The target is a putative endonuclease from Bacteroidota.

Target sequence: MKYFTYLLYSEAFDTFYKGQTNNVLERLHRHNSGREKATARYRPWKLVWFTEKKSRPEAMALERKLKNLSKERTKEFIVKYSKGAGSDV

Starting nanobody, numbered sequentially rather than by an antibody scheme: QGQLVESGGGLVQPGGSLRLSCADAGDPSLLYRYAWYRQAPGKERELVARIGIFGSTDYADFVKGRFTISRDNAKSTLYLQMNSLKPEDTAMYYCARSGSSGSGSLYWGQGTRVTVSA

Predicted starting complex, target first:
């Protein structure tokens, strides 16, 4: 079983959704289908970041840390960790 | 490799302009970092410009002021506006897309040829 922490972004509302799942693409499509009450009004959602964790507790712990970040801090996090340490062009 | 398709290359005189496009045929609900690279005959592939998810840009020193990278997320398309072209800009131009986490993997298009010649 794989465990992921992920970040969605709503361009229209300049807002994030921060979650944990075992299947990122399936969850993204579910958010965009309108079946998730908390996220339906901000559609369409774009996947902007995700990472695999070794366990659900670790994925949930990262999710909690990300939920404590402000919008600006979340954007900074994505920029920093999307480049990958030492793997940028 | 059918996910990134470059276009807009061609033959142009020095001082001319070209606009390159890169269509990302992948899932439009995914946002990536993008870059343009180029490779001249006999040389290694080199970065030209890159653009982040939220629109920040960065340019190689040799192209600042002449080229502009941009993206249209609604069309899943990356652009490179090239002005004041010089013969040394002659190269195969590639778009690249990074993965969404820090794996360092780049996905490449097939390239589009730019020739700047009198």
């Amino acid at each position: 079983m794989k465990y992921f922490t992920y970040l969605l972004y709503s361009e229209a509302f300049d807002t994030f959704y921060k979650g944990q799942t075992n299947n990122v693409l399936e969850r993204l499509h579910r958010h965009n289908s309108g079946r998730e009450k908390a996220t339906a009004r901000y559609r369409p959602w774009k996947l902007v970041w995700f990472t695999e964790k070794k366990s659900r507790p670790e994925a949930m712990a990262l999710e909690r840390k990300l939920k404590n970040l402000s919008k600006e801090r979340t954007k900074e996090f994505i920029v920093k960790y999307s480049k990958g340490a030492g793997s940028d062009v | 490799q059918g996910q990134l398709v470059e276009s807009g290359g061609g033959l142009v005189q020095p001082g001319g302009s070209l606009r390159l496009s890169c269509a990302d045929a992948g899932d439009p609900s995914l946002l990536y970092r993008y870059a343009w690279y180029r490779q001249a005959p006999g040389k290694e592939r080199e970065l030209v410009a890159r653009i982040g998810i939220f629109g920040s840009t960065d340019y190689a020193d040799f192209v600042k002021g002449r080229f502009t990278i941009s993206r249209d997320n609604a069309k899943s398309t990356l652009y490179l506006q090239m002005n004041s072209l010089k013969p040394e800009d002659t190269a195969m131009y590639y778009c690249a897309r990074s993965g969404s986490s820090g794996s360092g993997s780049l996905y490449w298009g097939q390239g589009t040829r730019v020739t700047v010649s009198a």

None of these binders has been made or assayed, so every structure and outcome here is a prediction.

## Trial 1: positions 28, 30 and 33

The binder's CDR1 takes three substitutions: proline 28 to serine, leucine 30 to threonine and arginine 33 to histidine. The variant ranks about level with the starting design, which remains the current lead.

Each new residue does much the same job as the old one, which may explain the tie. Ser28 keeps the backbone hydrogen bond to target Lys46, and Thr30 still rests against target Leu47. His33 stays against target Ser82 and hydrogen bonds to it, where Arg33 bonded to its backbone.

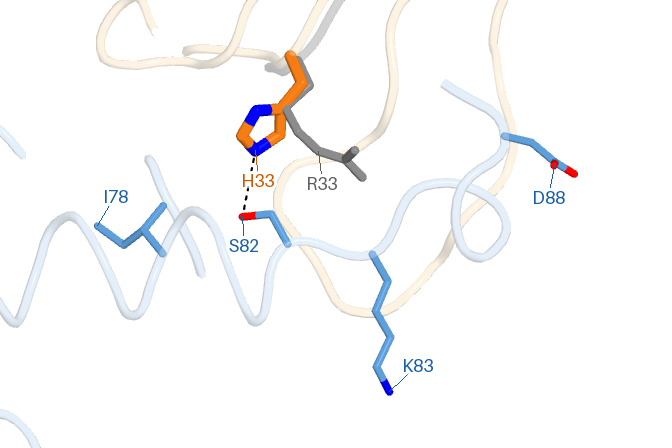
Arginine 33 to histidine near target Ile78, Ser82, Lys83 and Asp88, with the old side chain gray, the new one orange and the target blue. In every panel, a dashed line is a polar contact in that particular model; the text follows the consensus of the predictions, so the two can differ.

## Trial 2: position 28

Proline 28 to tyrosine is tried alone. Computed binding goes down.

The backbone hydrogen bond to target Lys46 survives and the aromatic ring gains no partner, so the contacts do not explain the loss. Since serine is tolerated in trial 1, tyrosine's bulk is a likelier cause than the absence of proline.

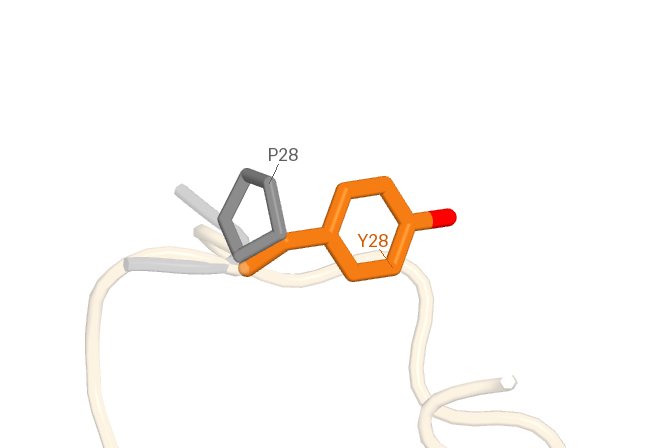
Proline 28 to tyrosine, with no target residue near enough to draw.

## Trial 3: positions 29, 100, 102 and 104

This trial combines serine 29 to phenylalanine, serine 100 to arginine, glycine 102 to histidine and glycine 104 to histidine. It ranks far lower than the current lead.

In the lead, binder Ser29 pairs its backbone with target Leu47, and binder Ser100 lies against target Phe50. The variant cannot be placed reliably on the target, so its contacts are unknown. Every substitution enlarges a small residue, which could crowd the interface or reshape CDR3.

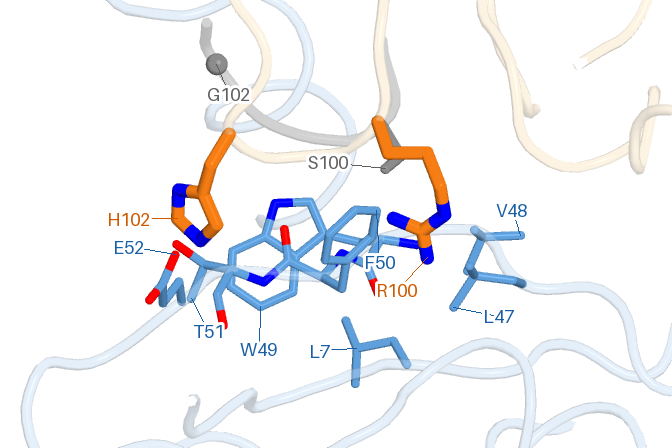
Serine 100 to arginine and glycine 102 to histidine, overlaid on the earlier pose beside target Leu47 through Glu52.

## Trial 4: position 30

With leucine 30 to isoleucine, the modelled interface improves, and the variant becomes the current lead.

Both isomers touch target Leu47, but isoleucine branches closer to the backbone and may steady this stretch of CDR1 against the target strand. Elsewhere, target Val89 trades binder Tyr37 and Leu106 for Ser56 and Asp58, and binder Arg33 now bonds to target Ser82 without using that residue's backbone. The gain belongs to this substitution, though it may act indirectly.

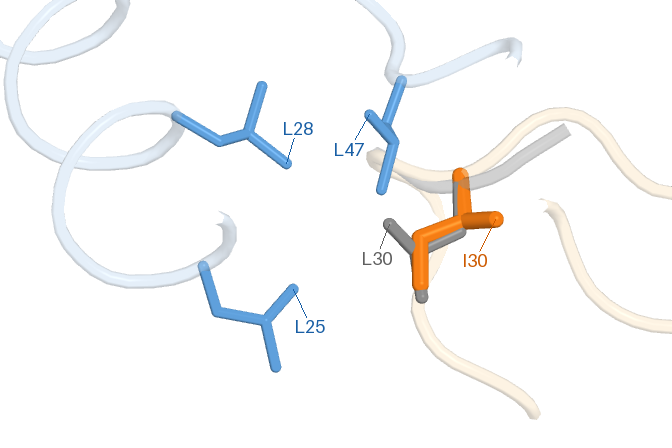
Leucine 30 to isoleucine beside target Leu25, Leu28 and Leu47.

## Trial 5: positions 29, 31, 33 and 53

The substitutions are serine 29 to aspartate, leucine 31 to glutamate, arginine 33 to lysine and isoleucine 53 to leucine. Together they underperform badly in silico.

Binder Asp29 and Glu31 keep the backbone pairing with target Leu47, Glu31 adds a salt bridge to target Lys46, and Leu53 reaches target Ile78. However, the pose shifts, Lys33 lacks the hydrogen bond to target Ser82, and binder Arg50 loses its salt bridge to target Asp88. Placing carboxylates against the target's nonpolar Leu28 and Val48 may cost more than the new charge pair returns.

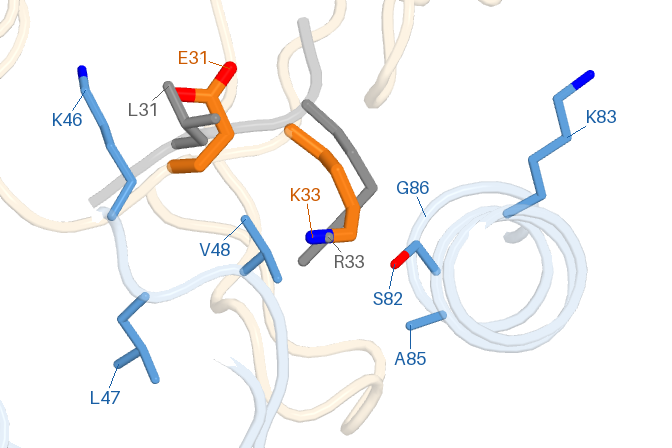
Arginine 33 to lysine and leucine 31 to glutamate, with target Lys46, Leu47, Val48 and Ser82.

## Trial 6: positions 31, 51, 52 and 97

Leucine 31 to tryptophan comes with isoleucine 51 to leucine, glycine 52 to lysine and arginine 97 to tyrosine. The result is inferior by the score.

Binder Trp31 retains leucine's contacts with target Glu11, Lys46 and Val48 and extends to Tyr9, while the other new residues make little or no contact. Binder Pro28 loses its bond to target Lys46, and binder Arg33 no longer lies against target Ser82 and Gly86. The large indole may unsettle CDR1, but its effect is not isolated.

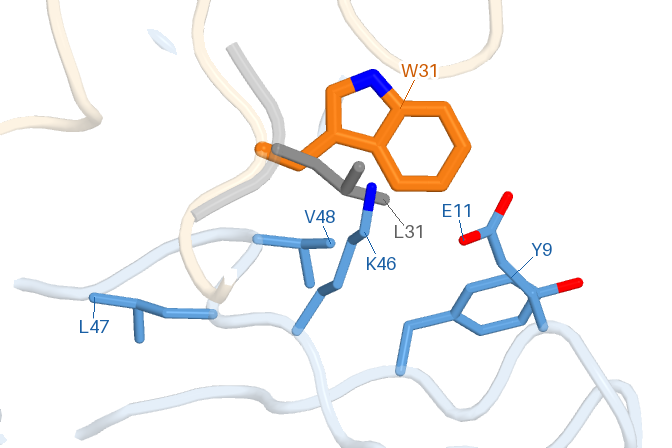
Leucine 31 to tryptophan among target Tyr9, Glu11, Lys46, Leu47 and Val48.

## Trial 7: position 30

Isoleucine 30 to tyrosine is the only substitution. The modelled interface deteriorates sharply.

Tyr30 keeps target Leu47 and also reaches target Leu25. Further away, binder Arg33 loses its hydrogen bond to target Ser82, and the salt bridge from binder Arg50 to target Asp88 disappears. With leucine, threonine and isoleucine all accommodated here, the ring is plausibly too large to fit without disturbing the rest of the interface.

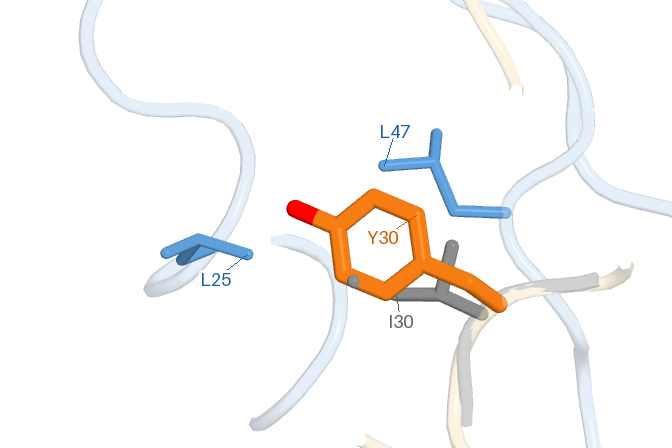
Isoleucine 30 to tyrosine next to target Leu25 and Leu47.

## Trial 8: positions 51, 56 and 97

The binder receives isoleucine 51 to tryptophan, serine 56 to isoleucine and arginine 97 to isoleucine. Computed binding drops steeply.

The nanobody adopts a different pose. Residue 56 leaves target Val89 for Ile78, Val79 and Ser82, binder Ile97 meets target Phe50, and binder Trp51 finds no lasting partner. The new hydrophobic contacts thus belong to another, apparently poorer arrangement and are not simple additions to the old one.

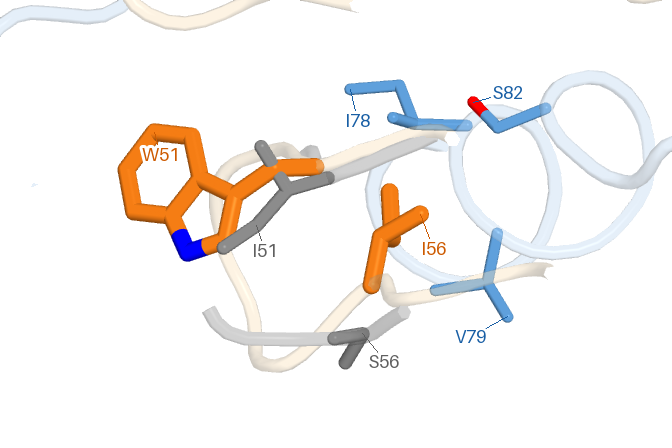
Serine 56 to isoleucine and isoleucine 51 to tryptophan, with the old binder overlaid on the new pose near target Ile78, Val79 and Ser82.

## Trial 9: position 100

Changing serine 100 to aspartate in CDR3 gives a design that ranks lower.

Binder Ser100 sits against target Leu47 and Phe50 and pairs its backbone with Phe50, whereas Asp100 only grazes Phe50. The pose shifts, with target Val89 moving from binder Ser56 to Ala35 and Tyr37. A charged group is costly to strip of water, which probably makes it a poor match for this nonpolar strand.

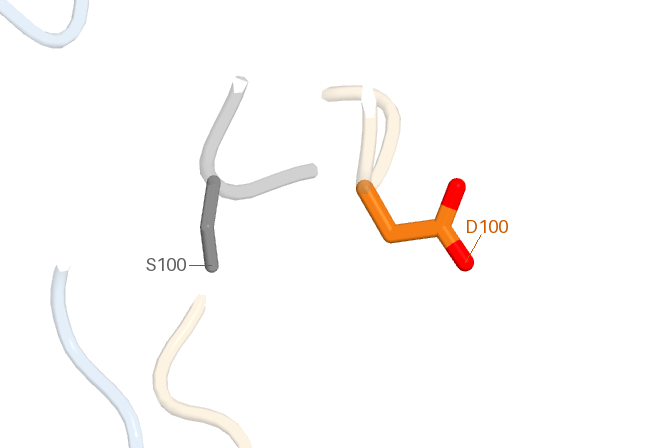
Serine 100 to aspartate, with the old binder overlaid on the new pose and no target residue near enough to draw.

## Trial 10: glycine at position 56

Serine 56 to glycine leaves computed binding essentially unchanged, and the current lead stays.

Removing the side chain ends its contact with target Val89. Binder Asp58 also lets go of Val89, and binder Ala35 of target Ala85. These contacts with the target's tail seem to be worth little.

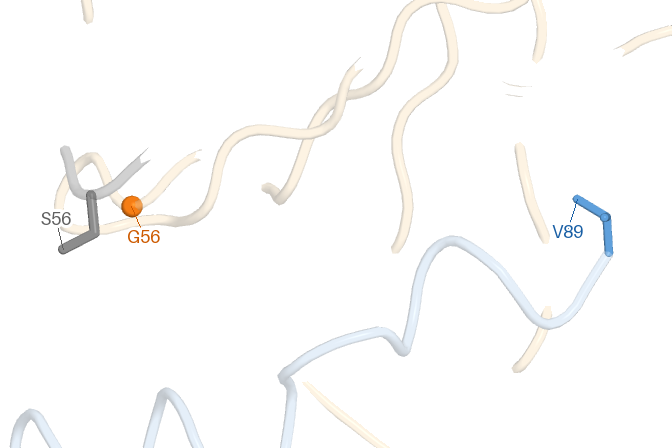
Serine 56 to glycine beside target Val89.

## Trial 11: threonine at position 56

The same site is changed from serine 56 to threonine. The variant performs on a par with the current lead in silico and is not carried forward.

Threonine touches target Val89 as serine does, and its extra methyl group finds no new partner. Position 56 appears indifferent among these small residues.

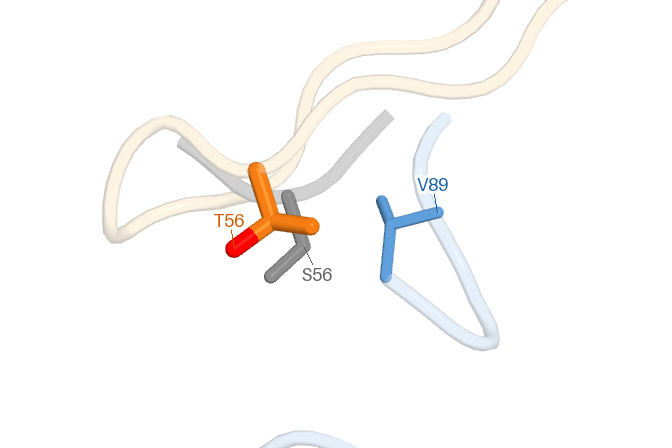
Serine 56 to threonine beside target Val89.

## Trial 12: positions 28, 54, 56 and 106

This variant carries proline 28 to serine, phenylalanine 54 to alanine, serine 56 to glycine and leucine 106 to alanine. It is far inferior by the score.

No dependable pose emerges. In the lead, binder Phe54 nestles among target Tyr9, Phe16, Lys75 and Ile78, and binder Leu106 lies on target Gly84 and Ala85. Because Ser28 and Gly56 are tolerated in earlier trials, losing the Phe54 ring is the likeliest cause, although Ala106 may contribute.

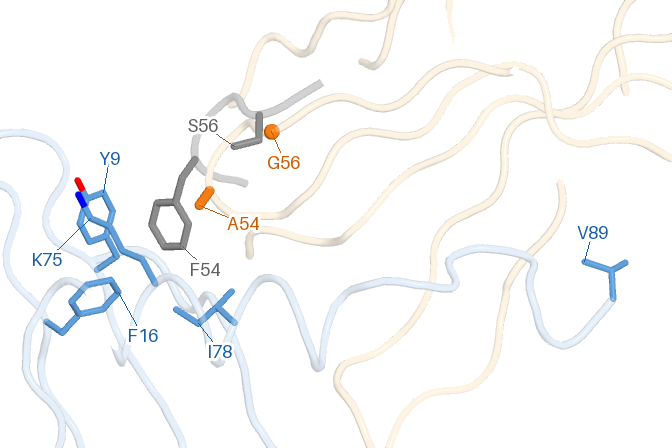
Phenylalanine 54 to alanine and serine 56 to glycine, with target Tyr9, Phe16, Lys75, Ile78 and Val89.

## Trial 13: positions 29, 31, 53 and 99

The substitutions are serine 29 to threonine, leucine 31 to isoleucine, isoleucine 53 to valine and glycine 99 to valine. Computed binding goes up, and all four join Ile30 in the current lead.

Binder Thr29 and Ile31 preserve their predecessors' contacts, including the backbone pairing with target Leu47, and Val53 stays on target Val48. Binder Val99 now rests on target Leu47 and Phe50, where glycine had no stable contact. Binder Ser101 gains a backbone bond with target Lys83, while binder Arg50 exchanges its salt bridge to target Asp88 for a bond to the backbone of Gly86.

Covering more nonpolar surface with Val99 is an attractive explanation. All four new residues are also beta-branched, which favors extended backbones, so the credit cannot be assigned to one.

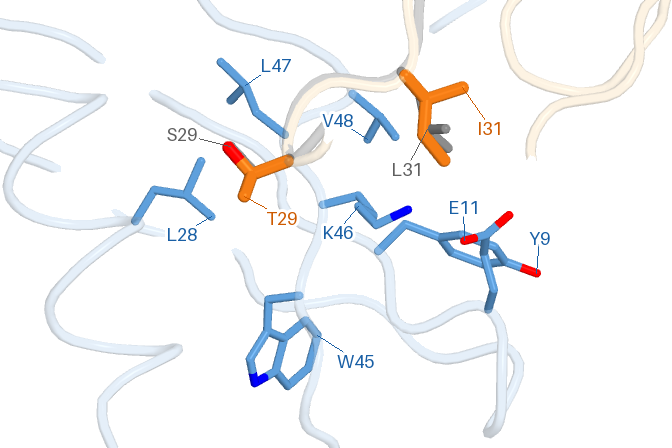
Leucine 31 to isoleucine and serine 29 to threonine, with target Glu11, Leu28, Lys46, Leu47 and Val48.

## Trial 14: positions 28, 29, 54 and 101

Proline 28 to aspartate is combined with threonine 29 to glutamine, phenylalanine 54 to serine and serine 101 to methionine. The modelled interface deteriorates greatly.

Both CDR1 replacements keep their contacts. Binder Ser54, however, loses the whole phenylalanine pocket and only brushes target Val79, and binder Met101 trades target Phe50 and Lys83 for Tyr81. The pose shifts, and binder Ser100 loses its backbone pairing with target Phe50. This again suggests that Phe54 is an anchor, though the CDR3 changes could matter too.

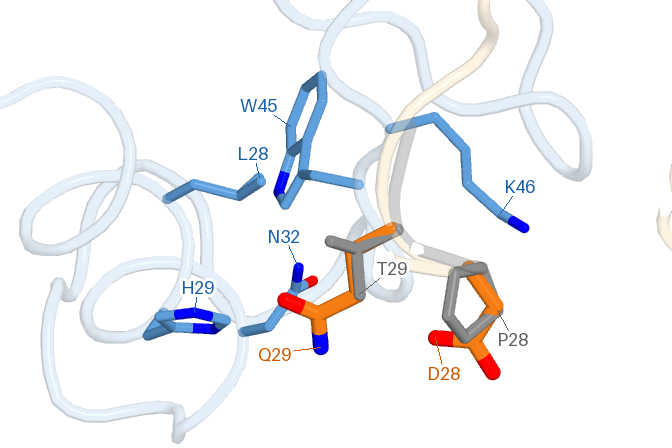
Threonine 29 to glutamine and proline 28 to aspartate near target Leu28, His29, Asn32, Trp45 and Lys46.

## Trial 15: positions 31, 98 and 101

With isoleucine 31 to aspartate, serine 98 to methionine and serine 101 to methionine, the design ranks far lower.

Binder Asp31 keeps its backbone pairing but brings a negative charge close to target Glu11, where repulsion is likely. Met98 loses serine's contact with target Gly84 and its bond to the Ala85 backbone. Met101 touches target Phe50 and Thr51 but gives up the backbone bond to Lys83. CDR1 also loosens, as Pro28 releases target Lys46 and Ile30 slides from target Leu47 to Leu25.

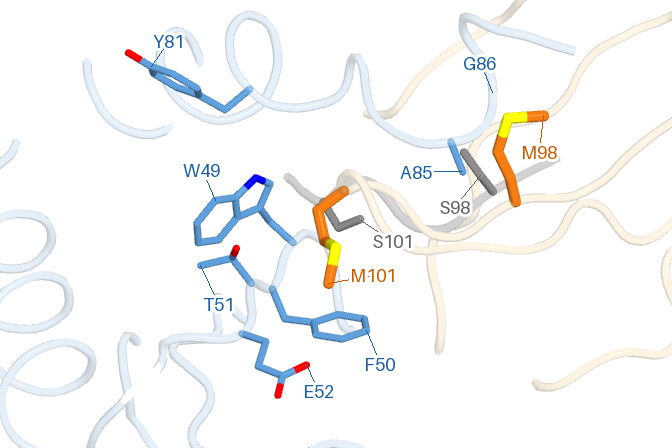
Serine 101 to methionine and serine 98 to methionine, with target Phe50, Thr51, Tyr81 and Ala85.

## Trial 16: positions 27, 53, 100 and 102

This trial makes aspartate 27 to glutamate, valine 53 to asparagine, serine 100 to asparagine and glycine 102 to histidine. It underperforms the current lead in silico by a wide margin.

Binder Asn100 retains serine's interactions, and positions 27 and 102 make little contact before or after. Asn53 largely loses valine's hold on target Val48, and a polar amide probably suits that greasy spot poorly. Binder Pro28 and Thr29 also lose target Lys46 and Leu28 respectively, so the damage may have several sources.

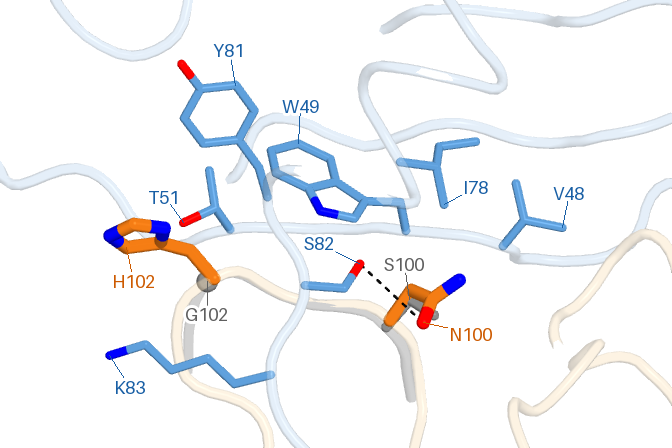
Serine 100 to asparagine and glycine 102 to histidine, with target Trp49, Thr51, Tyr81, Ser82 and Lys83.

## Trial 17: positions 33, 100 and 106

The binder takes arginine 33 to threonine, serine 100 to glycine and leucine 106 to valine. This variant outperforms the current lead in silico and replaces it.

All three positions give up contacts. Thr33 only skims target Ser82, Gly100 loses its bonds to target Phe50 and Ser82, and Val106 leaves target Gly84 and Ala85. In the shifted pose, however, binder Val99 gains target Val48, Val53 gains target Ile78 and Arg50 settles against target Lys83. Binder Ser101 takes over the backbone pairing with target Phe50. The smaller side chains may together let their neighbors sit more closely on the target.

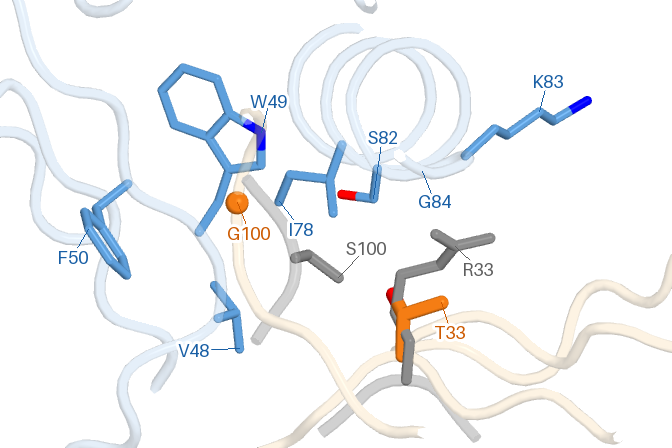
Serine 100 to glycine and arginine 33 to threonine, with target Val48, Trp49, Phe50, Ile78 and Ser82.

## The resulting design

The design from trial 17 is the best overall. It ranks far higher than the start, and its interface is predicted with confidence. It carries Thr29, Ile30, Ile31, Thr33, Val53, Val99, Gly100 and Val106.

Final sequence: QGQLVESGGGLVQPGGSLRLSCADAGDPTIIYTYAWYRQAPGKERELVARIGVFGSTDYADFVKGRFTISRDNAKSTLYLQMNSLKPEDTAMYYCARSVGSGSGSVYWGQGTRVTVSA

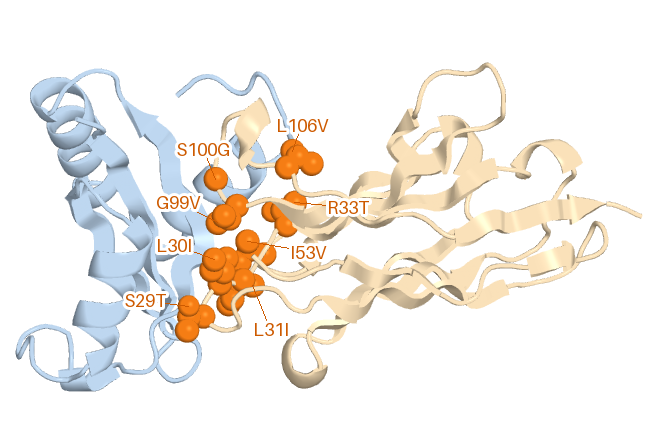
The whole final complex, with the target pale blue, the binder pale orange and the side chains that differ from the start as orange spheres.

## What this target wants

The predictions favor a binder that hydrogen bonds to the backbone of the target strand from Lys46 to Thr51 and covers its nonpolar surface with compact side chains. Binder Thr29 and Ile31 pair with target Leu47, and binder Ser101 with target Phe50. Beta-branched hydrophobic residues suit binder positions 30, 31, 53 and 99, although only Ile30 shows a gain on its own. Binder Phe54 is best kept in its pocket of target Tyr9, Phe16, Lys75 and Ile78, since both variants lacking it, each with other substitutions, rank far lower.

Small residues at binder positions 33, 100 and 106 are favored as a set, in a pose where binder Arg50 and Asp58 hold target Lys83 by a hydrogen bond and a salt bridge. Contact with target Val89 appears dispensable.

The predictions disfavor tyrosine at binder positions 28 and 30 and aspartate at 100. With less certainty, because the substitutions come in groups, they also disfavor acidic or very large residues at 31, a polar residue at 53 and bulky additions to CDR3.